Redesigning a nanobody against Campylobacter lactoferrin binding protein

A methionine stood out at this site on the Campylobacter lactoferrin binding protein: it lay on a helix among leucines and other methionines, an oily stretch next to a pair of glutamates. Every structure and binding effect described here was predicted by computer, and none was measured in a laboratory.

The target sequence: MKKSLLFVALCAFAGQLAAAEMPAACEEYKKVSYDFIDSMAKQAQAQGKKDFDVAATKKEFEADYASIKKMSKEEQESTCNQGIAEVKELENMLKMMGSIK

The starting nanobody: QVQLQESGGGLVQAGGSLRLSCAASGNTDSNAAYGWYRQAPGKEREFVAGIFYGDGGLADSVKGRFTISRDNAKNTVYLQMNSLKPEDTAVYYCAAFDLGSLRMYWGQGTQVTVSS

Modelled complex:
């Protein structure tokens, strides 16, 4: 049993390598996108404005995200960083319009 | 999947007016927001005006002079620019935000030149 801890550690490393498919930028992209969708839903409802469909919007995001999973890791990181920048620019526009805080 | 075409730019004397148009085509059904941005030589691109569904907003530097509107039937956003100043000289870009995919689309820009 001298190598039991080593086997567990090796399995953990192998599992960790398999689980680390997406760059950290892509987890951040998903987080900022979901937070933004929820924020916009609150603002649309507070203004008595049109039906903003949170579920459909998140579903469309998940389809786009699934296509990113098929890219190389370099392309994933570049694409996800661009996506973060675009969400932040939209947030900035809406803040400057006074539509969100 | 969205194409934007700006028009209406040109050369105008200070105090004059121009109306910019941004015609959107392609898959525009979930475009809830449009923006106008401008970039003067040697400067970073800056926000000018935006419209979120039916609500418009303006940057402080253009309030009282510019107006934004949209015609959903034509998929077109307008920027009415009055009392133009030489400082308004820039390339003006239309942007559209597809809220379904969170994609931002840019037009190629239209030059506005205001002579003193």
């Amino acid at each position: 049993m001298k190598k039991s801890l080593l086997f567990v550690a090796l399995c953990a490393f192998a599992g960790q390598l398999a689980a680390a498919e997406m760059p950290a930028a892509c987890e951040e992209y998903k987080k900022v996108s979901y937070d933004f969708i929820d924020s916009m839903a609150k603002q649309a409802q507070a203004q008595g404005k049109k039906d903003f469909d949170v579920a459909a919007t998140k579903k469309e995001f998940e389809a786009d995200y699934a296509s990113i999973k098929k890219m190389s890791k370099e392309e994933q990181e570049s694409t996800c960083n661009q996506g973060i920048a675009e969400v932040k620019e939209l947030e900035n526009m809406l803040k400057m319009m006074g539509s969100i805080k | 999947q969205v194409q934007l075409q700006e028009s209406g730019g040109g050369l105008v004397q200070a105090g004059g007016s121009l109306r910019l148009s941004c015609a959107a085509s392609g898959n525009t059904d979930s475009n809830a927001a449009y923006g106008w941005y401008r970039q003067a030589p040697g400067k970073e691109r800056e926000f000018v005006a935006g419209i979120f569904y039916g609500d418009g907003g303006l940057a402080d530097s253009v309030k009282g002079r510019f107006t934004i509107s949209r015609d959903n039937a034509k998929n077109t956003v307008y920027l009415q620019m009055n009392s133009l100043k030489p400082e308004d000289t820039a390339v003006y870009y239309c942007a559209a935000f597809d809220l379904g995919s969170l994609r931002m689309y840019w037009g190629q820009g239209t030059q506005v030149t205001v002579s003193s």

Numbering ran sequentially along each chain, without an antibody scheme. At the start, the binder's framework residue Phe47 lay against that methionine, target Met93, and framework Tyr37 hydrogen-bonded to target Glu89. The loops CDR2 and CDR3 supplied the other main contacts. Mutations always refer to the binder, and each mutant was built on the running best and compared with it.

Mutant 1. Tyrosine in place of Gly50, in CDR2, had a strongly negative predicted effect. The glycine had only grazed target Met97, and the mutant could not be placed reliably on the target. A large, rigid ring may not have fitted there.

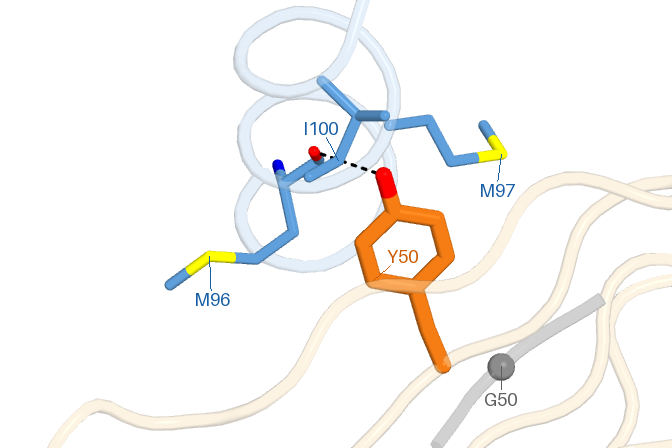
Tyrosine in place of Gly50 near target Met96 and Met97, with the old side chain gray, the new one orange and target residues blue. Throughout, dashed lines are the polar contacts of just the one model drawn; a bond that most other predictions lack is treated as absent in the text.

Mutant 2. Tryptophan in place of Phe97, in CDR3, was computed to be favorable and became the running best. Phenylalanine had rested on target Leu90. The larger indole also covered Glu89 and Met93, and its ring NH allowed a hydrogen bond to the backbone of Glu86, which probably suited this boundary between oily and polar surface.

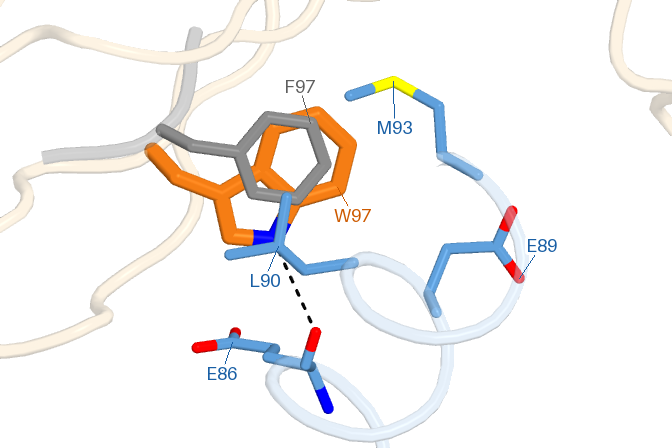
Tryptophan in place of Phe97, with target Glu86, Glu89, Leu90 and Met93.

Mutant 3. Asparagine in place of Ser30, leucine in place of Tyr34 and serine in place of Leu102 were together far inferior by the score. The two CDR1 positions lost only faint contacts. In CDR3, Leu102 had nestled against target Ser33, Phe36 and Val87, whereas serine skimmed the surface, and Trp97 lost its hydrogen bond. Lost hydrophobic packing was a plausible cause, though not an isolated one.

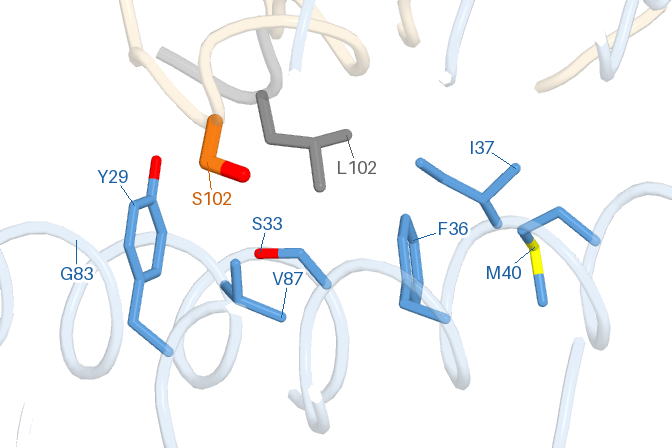
Serine in place of Leu102, with target Ser33, Phe36 and Val87.

Mutant 4. Isoleucine in place of Ala33 and methionine in place of Gly50 left predicted binding about level. Isoleucine reached target Phe36 and Met40, and methionine settled on Met93 and Met97, so position 50 could accept a flexible chain, at least in this pairing. Trp97 lost its hydrogen bond, however, and gains and losses may have canceled.

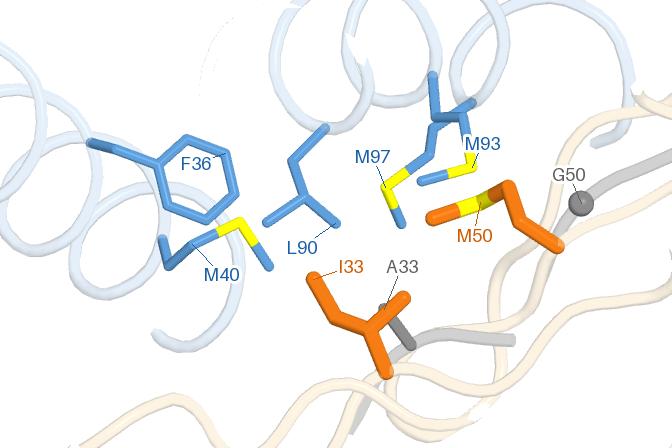
Isoleucine in place of Ala33 and methionine in place of Gly50, with target Phe36, Met40, Met93 and Met97.

Mutant 5. With arginine in place of Leu102, the nanobody was expected to be a weaker binder. Arginine left target Ser33, Phe36 and Val87 for Tyr29 and Phe61, and formed a salt bridge with Asp64. That charge pair apparently could not repay the loss of leucine's nonpolar fit.

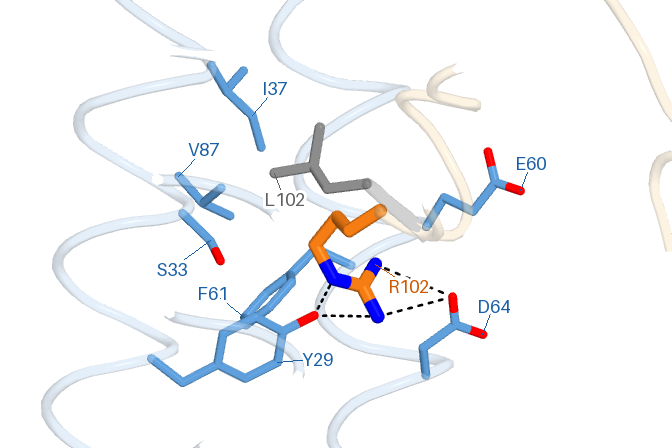
Arginine in place of Leu102, with target Tyr29, Phe61, Asp64 and Val87.

Mutant 6. Arginine in place of Phe52, in CDR2, was computed to be unfavorable. The ring had lain on target Met40 and Leu94; arginine kept only Met40, and Trp97 and Leu102 also lost contacts. A charged side chain seemed a poor match for this greasy patch.

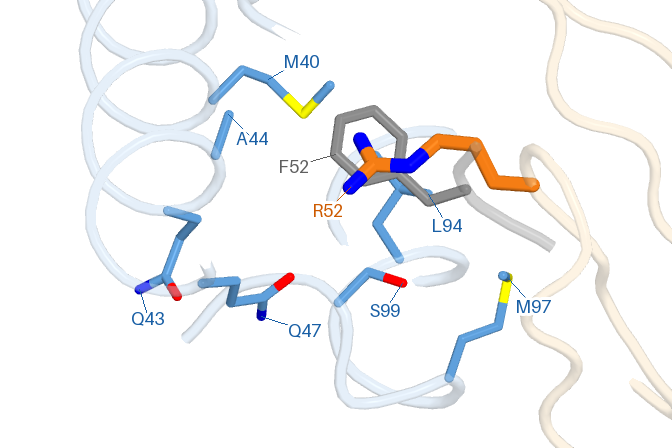
Arginine in place of Phe52, with target Met40 and Leu94.

Mutant 7. Proline in place of Tyr34 was far inferior by the score. Tyrosine had merely brushed target Met93, yet the mutant yielded no trustworthy binding arrangement. So light a contact did not explain the result; the tyrosine may have supported the nanobody's own structure.

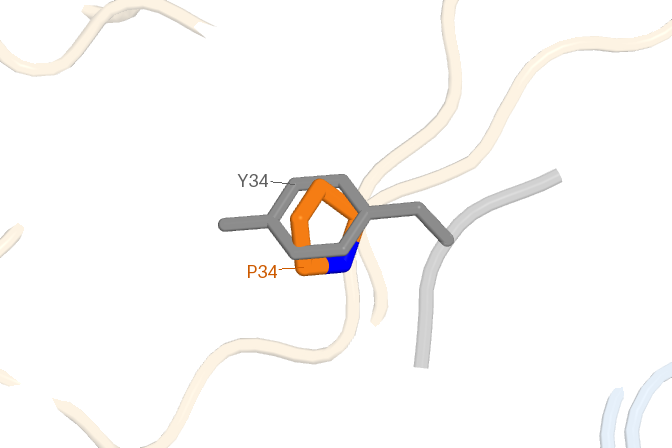
Proline in place of Tyr34, with no target residue close enough to be drawn.

Mutant 8. Leucine in place of Asp55, tyrosine in place of Leu58 and lysine in place of Ser101 had a negative predicted effect. The two CDR2 positions remained marginal, while the CDR3 lysine gained a backbone hydrogen bond to target Tyr29 and leaned on Asp64. These contacts offered no clear reason for the decline.

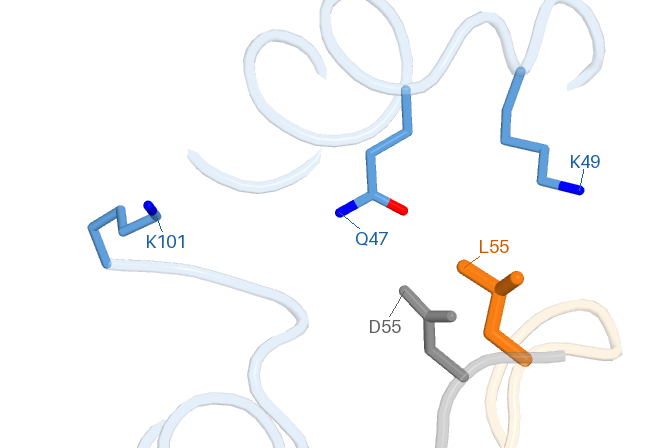
Leucine in place of Asp55, with target Gln47 and Lys49.

Mutant 9. Threonine in place of Gly100, in CDR3, made no appreciable difference to the score. Glycine had hovered near target Thr57, Glu60 and Phe61, and threonine lay against Glu60. There was evidently room for a side chain, but this small, neutral one brought no advantage.

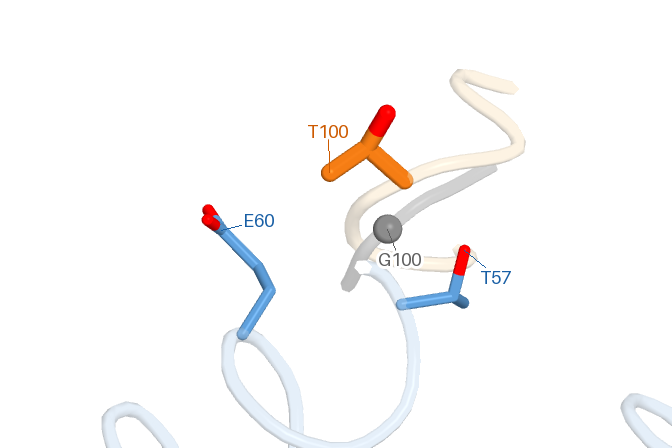
Threonine in place of Gly100, with target Thr57 and Glu60.

Mutant 10. Glutamate in place of Ala33, methionine in place of Phe52 and arginine in place of Gly54 were computed to be highly unfavorable. No dependable complex emerged. The mutations put a charge near target Leu90 and Met93 and removed the ring from Met40 and Leu94; either could have hurt, but their shares were unknown.

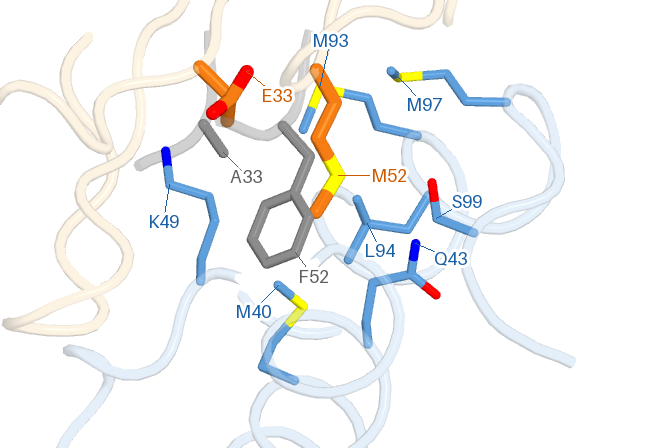
Methionine in place of Phe52 and glutamate in place of Ala33, with target Met40, Met93 and Leu94.

Mutant 11. Arginine in place of Gly100, with lysine in place of Arg103, was superior by the score, and both were carried forward. Arg100 stretched along target Ala56 and Glu60, the salt bridge from position 103 moved from Glu86 to Asp64, and binder Ser101 closed onto Glu60. Positive side chains plausibly suited this acidic helix, although neither mutation was tested alone.

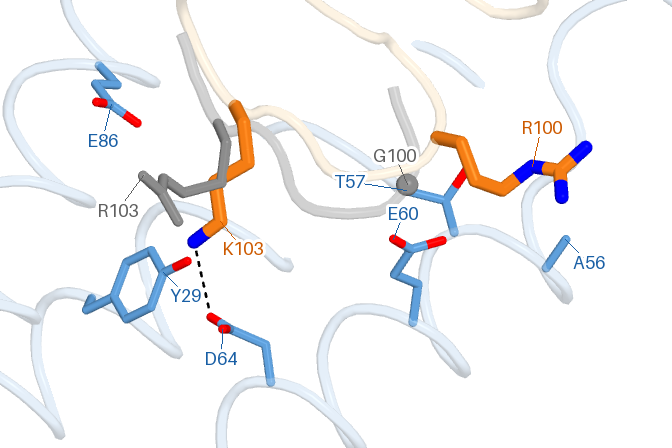
Arginine in place of Gly100 and lysine in place of Arg103, with target Ala56, Glu60, Asp64 and Glu86.

Mutant 12. Leucine in place of Asp55, this time alone, was expected to give a weaker binder. In the current running best, the aspartate formed a salt bridge with target Lys49. Leucine could not, and only glanced off Gln47, Met97 and Ser99, suggesting that this polar rim offered little to a hydrophobic group.

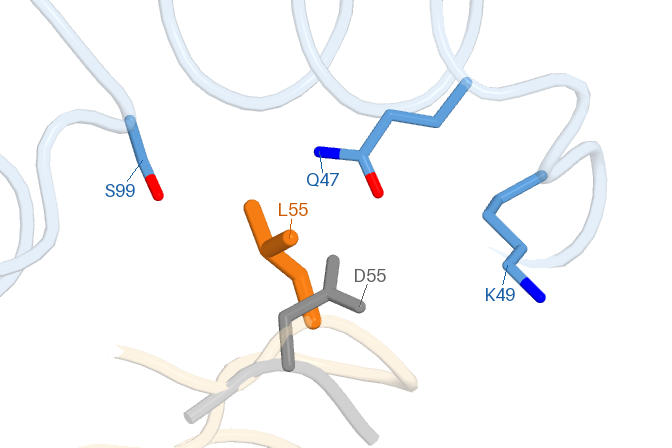
Leucine in place of Asp55, with target Gln47, Lys49 and Ser99.

Mutant 13. For glycine in place of Tyr53, leucine in place of Asp55 and threonine in place of Gly56, the predicted effect was negative. The CDR2 loop lost both its ring against target Asp51 and its bridge to Lys49, while threonine added nothing near Met97. Leu55 had been unfavorable alone, so the other mutations were hard to judge.

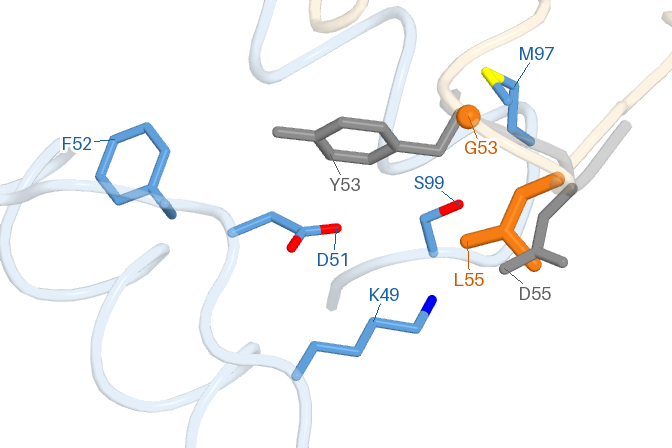
Leucine in place of Asp55 and glycine in place of Tyr53, with target Lys49 and Asp51.

Mutant 14. Isoleucine in place of Leu99, lysine in place of Arg100 and glycine in place of Leu102 were expected to make a much weaker binder. Isoleucine kept target Phe52 and added Met40, but lysine made only slight contact with Glu60, and glycine abandoned Phe36, Ile37 and Val87. Trp97 lost its hydrogen bond too. The result fitted a need for nonpolar bulk at position 102, without isolating it.

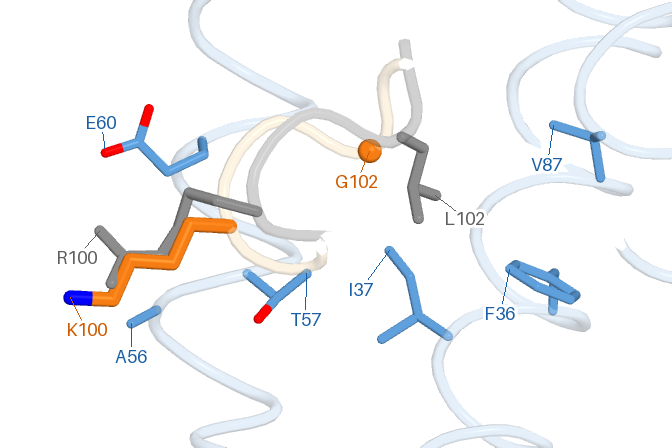
Glycine in place of Leu102 and lysine in place of Arg100, with target Phe36, Ile37, Glu60 and Val87.

Mutant 15. Threonine in place of Gly56 and alanine in place of Met104 were computed to be roughly neutral. Position 56 still only skirted target Met97. In CDR3, alanine kept Glu86 but no longer reached Glu89, so the methionine's extra length appeared dispensable.

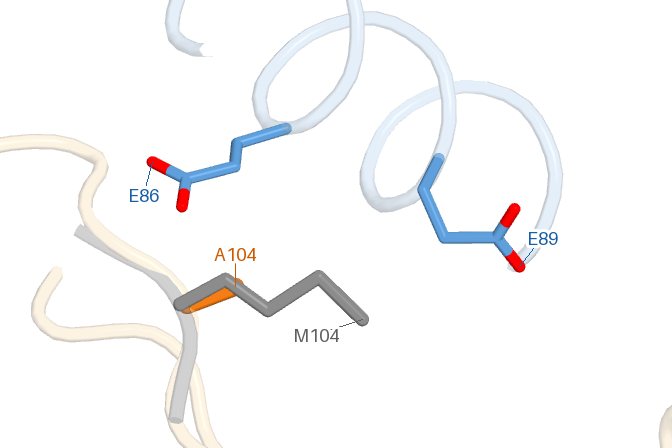
Alanine in place of Met104, with target Glu86 and Glu89.

Mutant 16. Serine in place of Gly35, leucine in place of Phe52 and isoleucine in place of Gly56 proved inferior by the score. Serine gained packing on target Met93, but isoleucine made no lasting contact, and leucine held Met97 while releasing Met40 and Leu94. Trp97 again lost its hydrogen bond. Leucine may have been too small to span the patch.

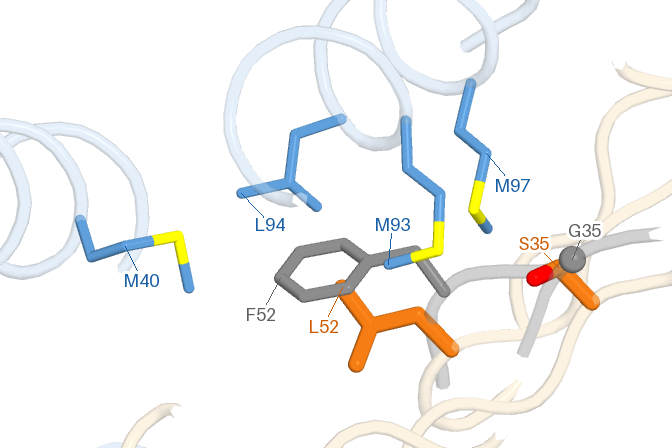
Leucine in place of Phe52 and serine in place of Gly35, with target Met40, Met93, Leu94 and Met97.

Mutant 17. Tyrosine in place of Phe52, tryptophan in place of Tyr53 and alanine in place of Gly57 had a positive predicted effect, giving a new running best. Tyr52 kept target Met40, Leu94 and Met97 and extended to Ser99. Trp53 added a hydrogen bond to the existing packing on Asp51, and Ala57 set its methyl against Met96 and Met97. These modest enlargements in CDR2 probably improved the fit, but credit belonged to the group.

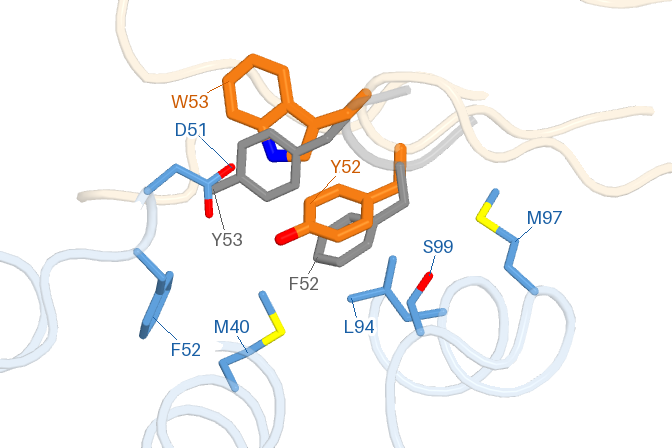
Tyrosine in place of Phe52 and tryptophan in place of Tyr53, with target Met40, Asp51, Leu94, Met97 and Ser99.

Mutant 18. With valine in place of Ala33 and tyrosine in place of Leu58, the score was essentially unchanged. Valine firmed up a faint contact with target Leu90, and position 58 stayed clear of the target. The added packing brought no evident benefit, and neither mutation was kept.

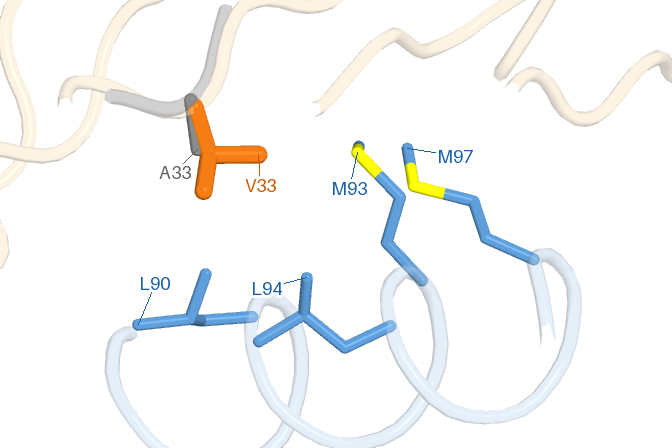
Valine in place of Ala33, with target Leu90 and Met93.

Mutant 19. Leucine in place of Ala33 and tryptophan in place of Tyr52 were computed to be strongly unfavorable. Leucine pressed on target Leu90, Met93 and Leu94, and tryptophan kept the tyrosine's partners except Ser99. Meanwhile, binder Trp97 and Met104 lost their hydrogen bonds to Glu86, and Leu102 left Val87. The combined bulk may have pushed CDR3 out of position.

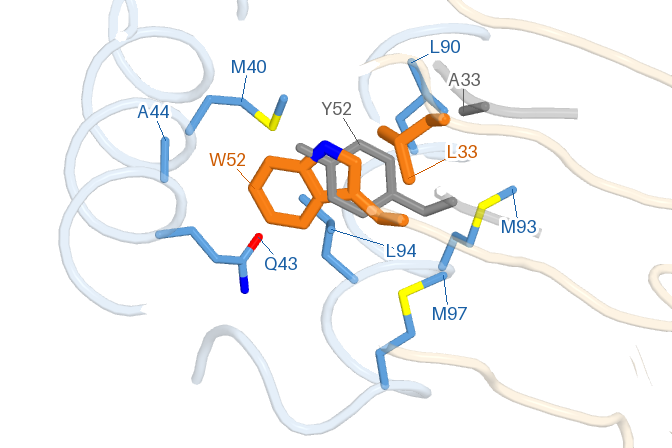
Tryptophan in place of Tyr52 and leucine in place of Ala33, with target Met40, Leu90, Met93 and Leu94.

The overall best was mutant 17, carrying Tyr52, Trp53, Ala57, Trp97, Arg100 and Lys103. It was far superior to the start by the score, and its modelled interface was of moderate confidence.

The final sequence: QVQLQESGGGLVQAGGSLRLSCAASGNTDSNAAYGWYRQAPGKEREFVAGIYWGDGALADSVKGRFTISRDNAKNTVYLQMNSLKPEDTAVYYCAAWDLRSLKMYWGQGTQVTVSS

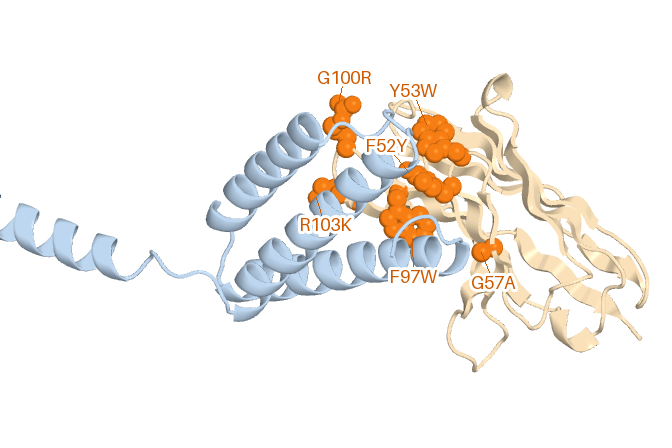
The whole final complex, with the target pale blue, the binder pale orange and side chains that differ from the start as orange spheres.

What did this target want? At the center, the predictions favored tryptophan at binder position 97, covering target Leu90 and Met93 while hydrogen-bonding to the Glu86 backbone. They favored leucine at 102 against target Phe36, Ile37 and Val87, and phenylalanine or tyrosine at 52 over Met40, Leu94 and Met97. Framework Tyr37 and Phe47 contributed contacts but were never varied.

Around that core, the predictions favored two sets of binder residues, each supported only as a group: Arg100 and Lys103 facing target Glu60 and Asp64, and, together with Tyr52, Trp53 on target Asp51 and Ala57 on Met96 and Met97. Aspartate was preferred to leucine at binder position 55.

The predictions argued against arginine at binder positions 52 or 102, tyrosine at 50, proline at 34 and, less directly, shrinking 102 or enlarging 33 and 52 together. Added contacts tended to be favorable only when the central ones survived.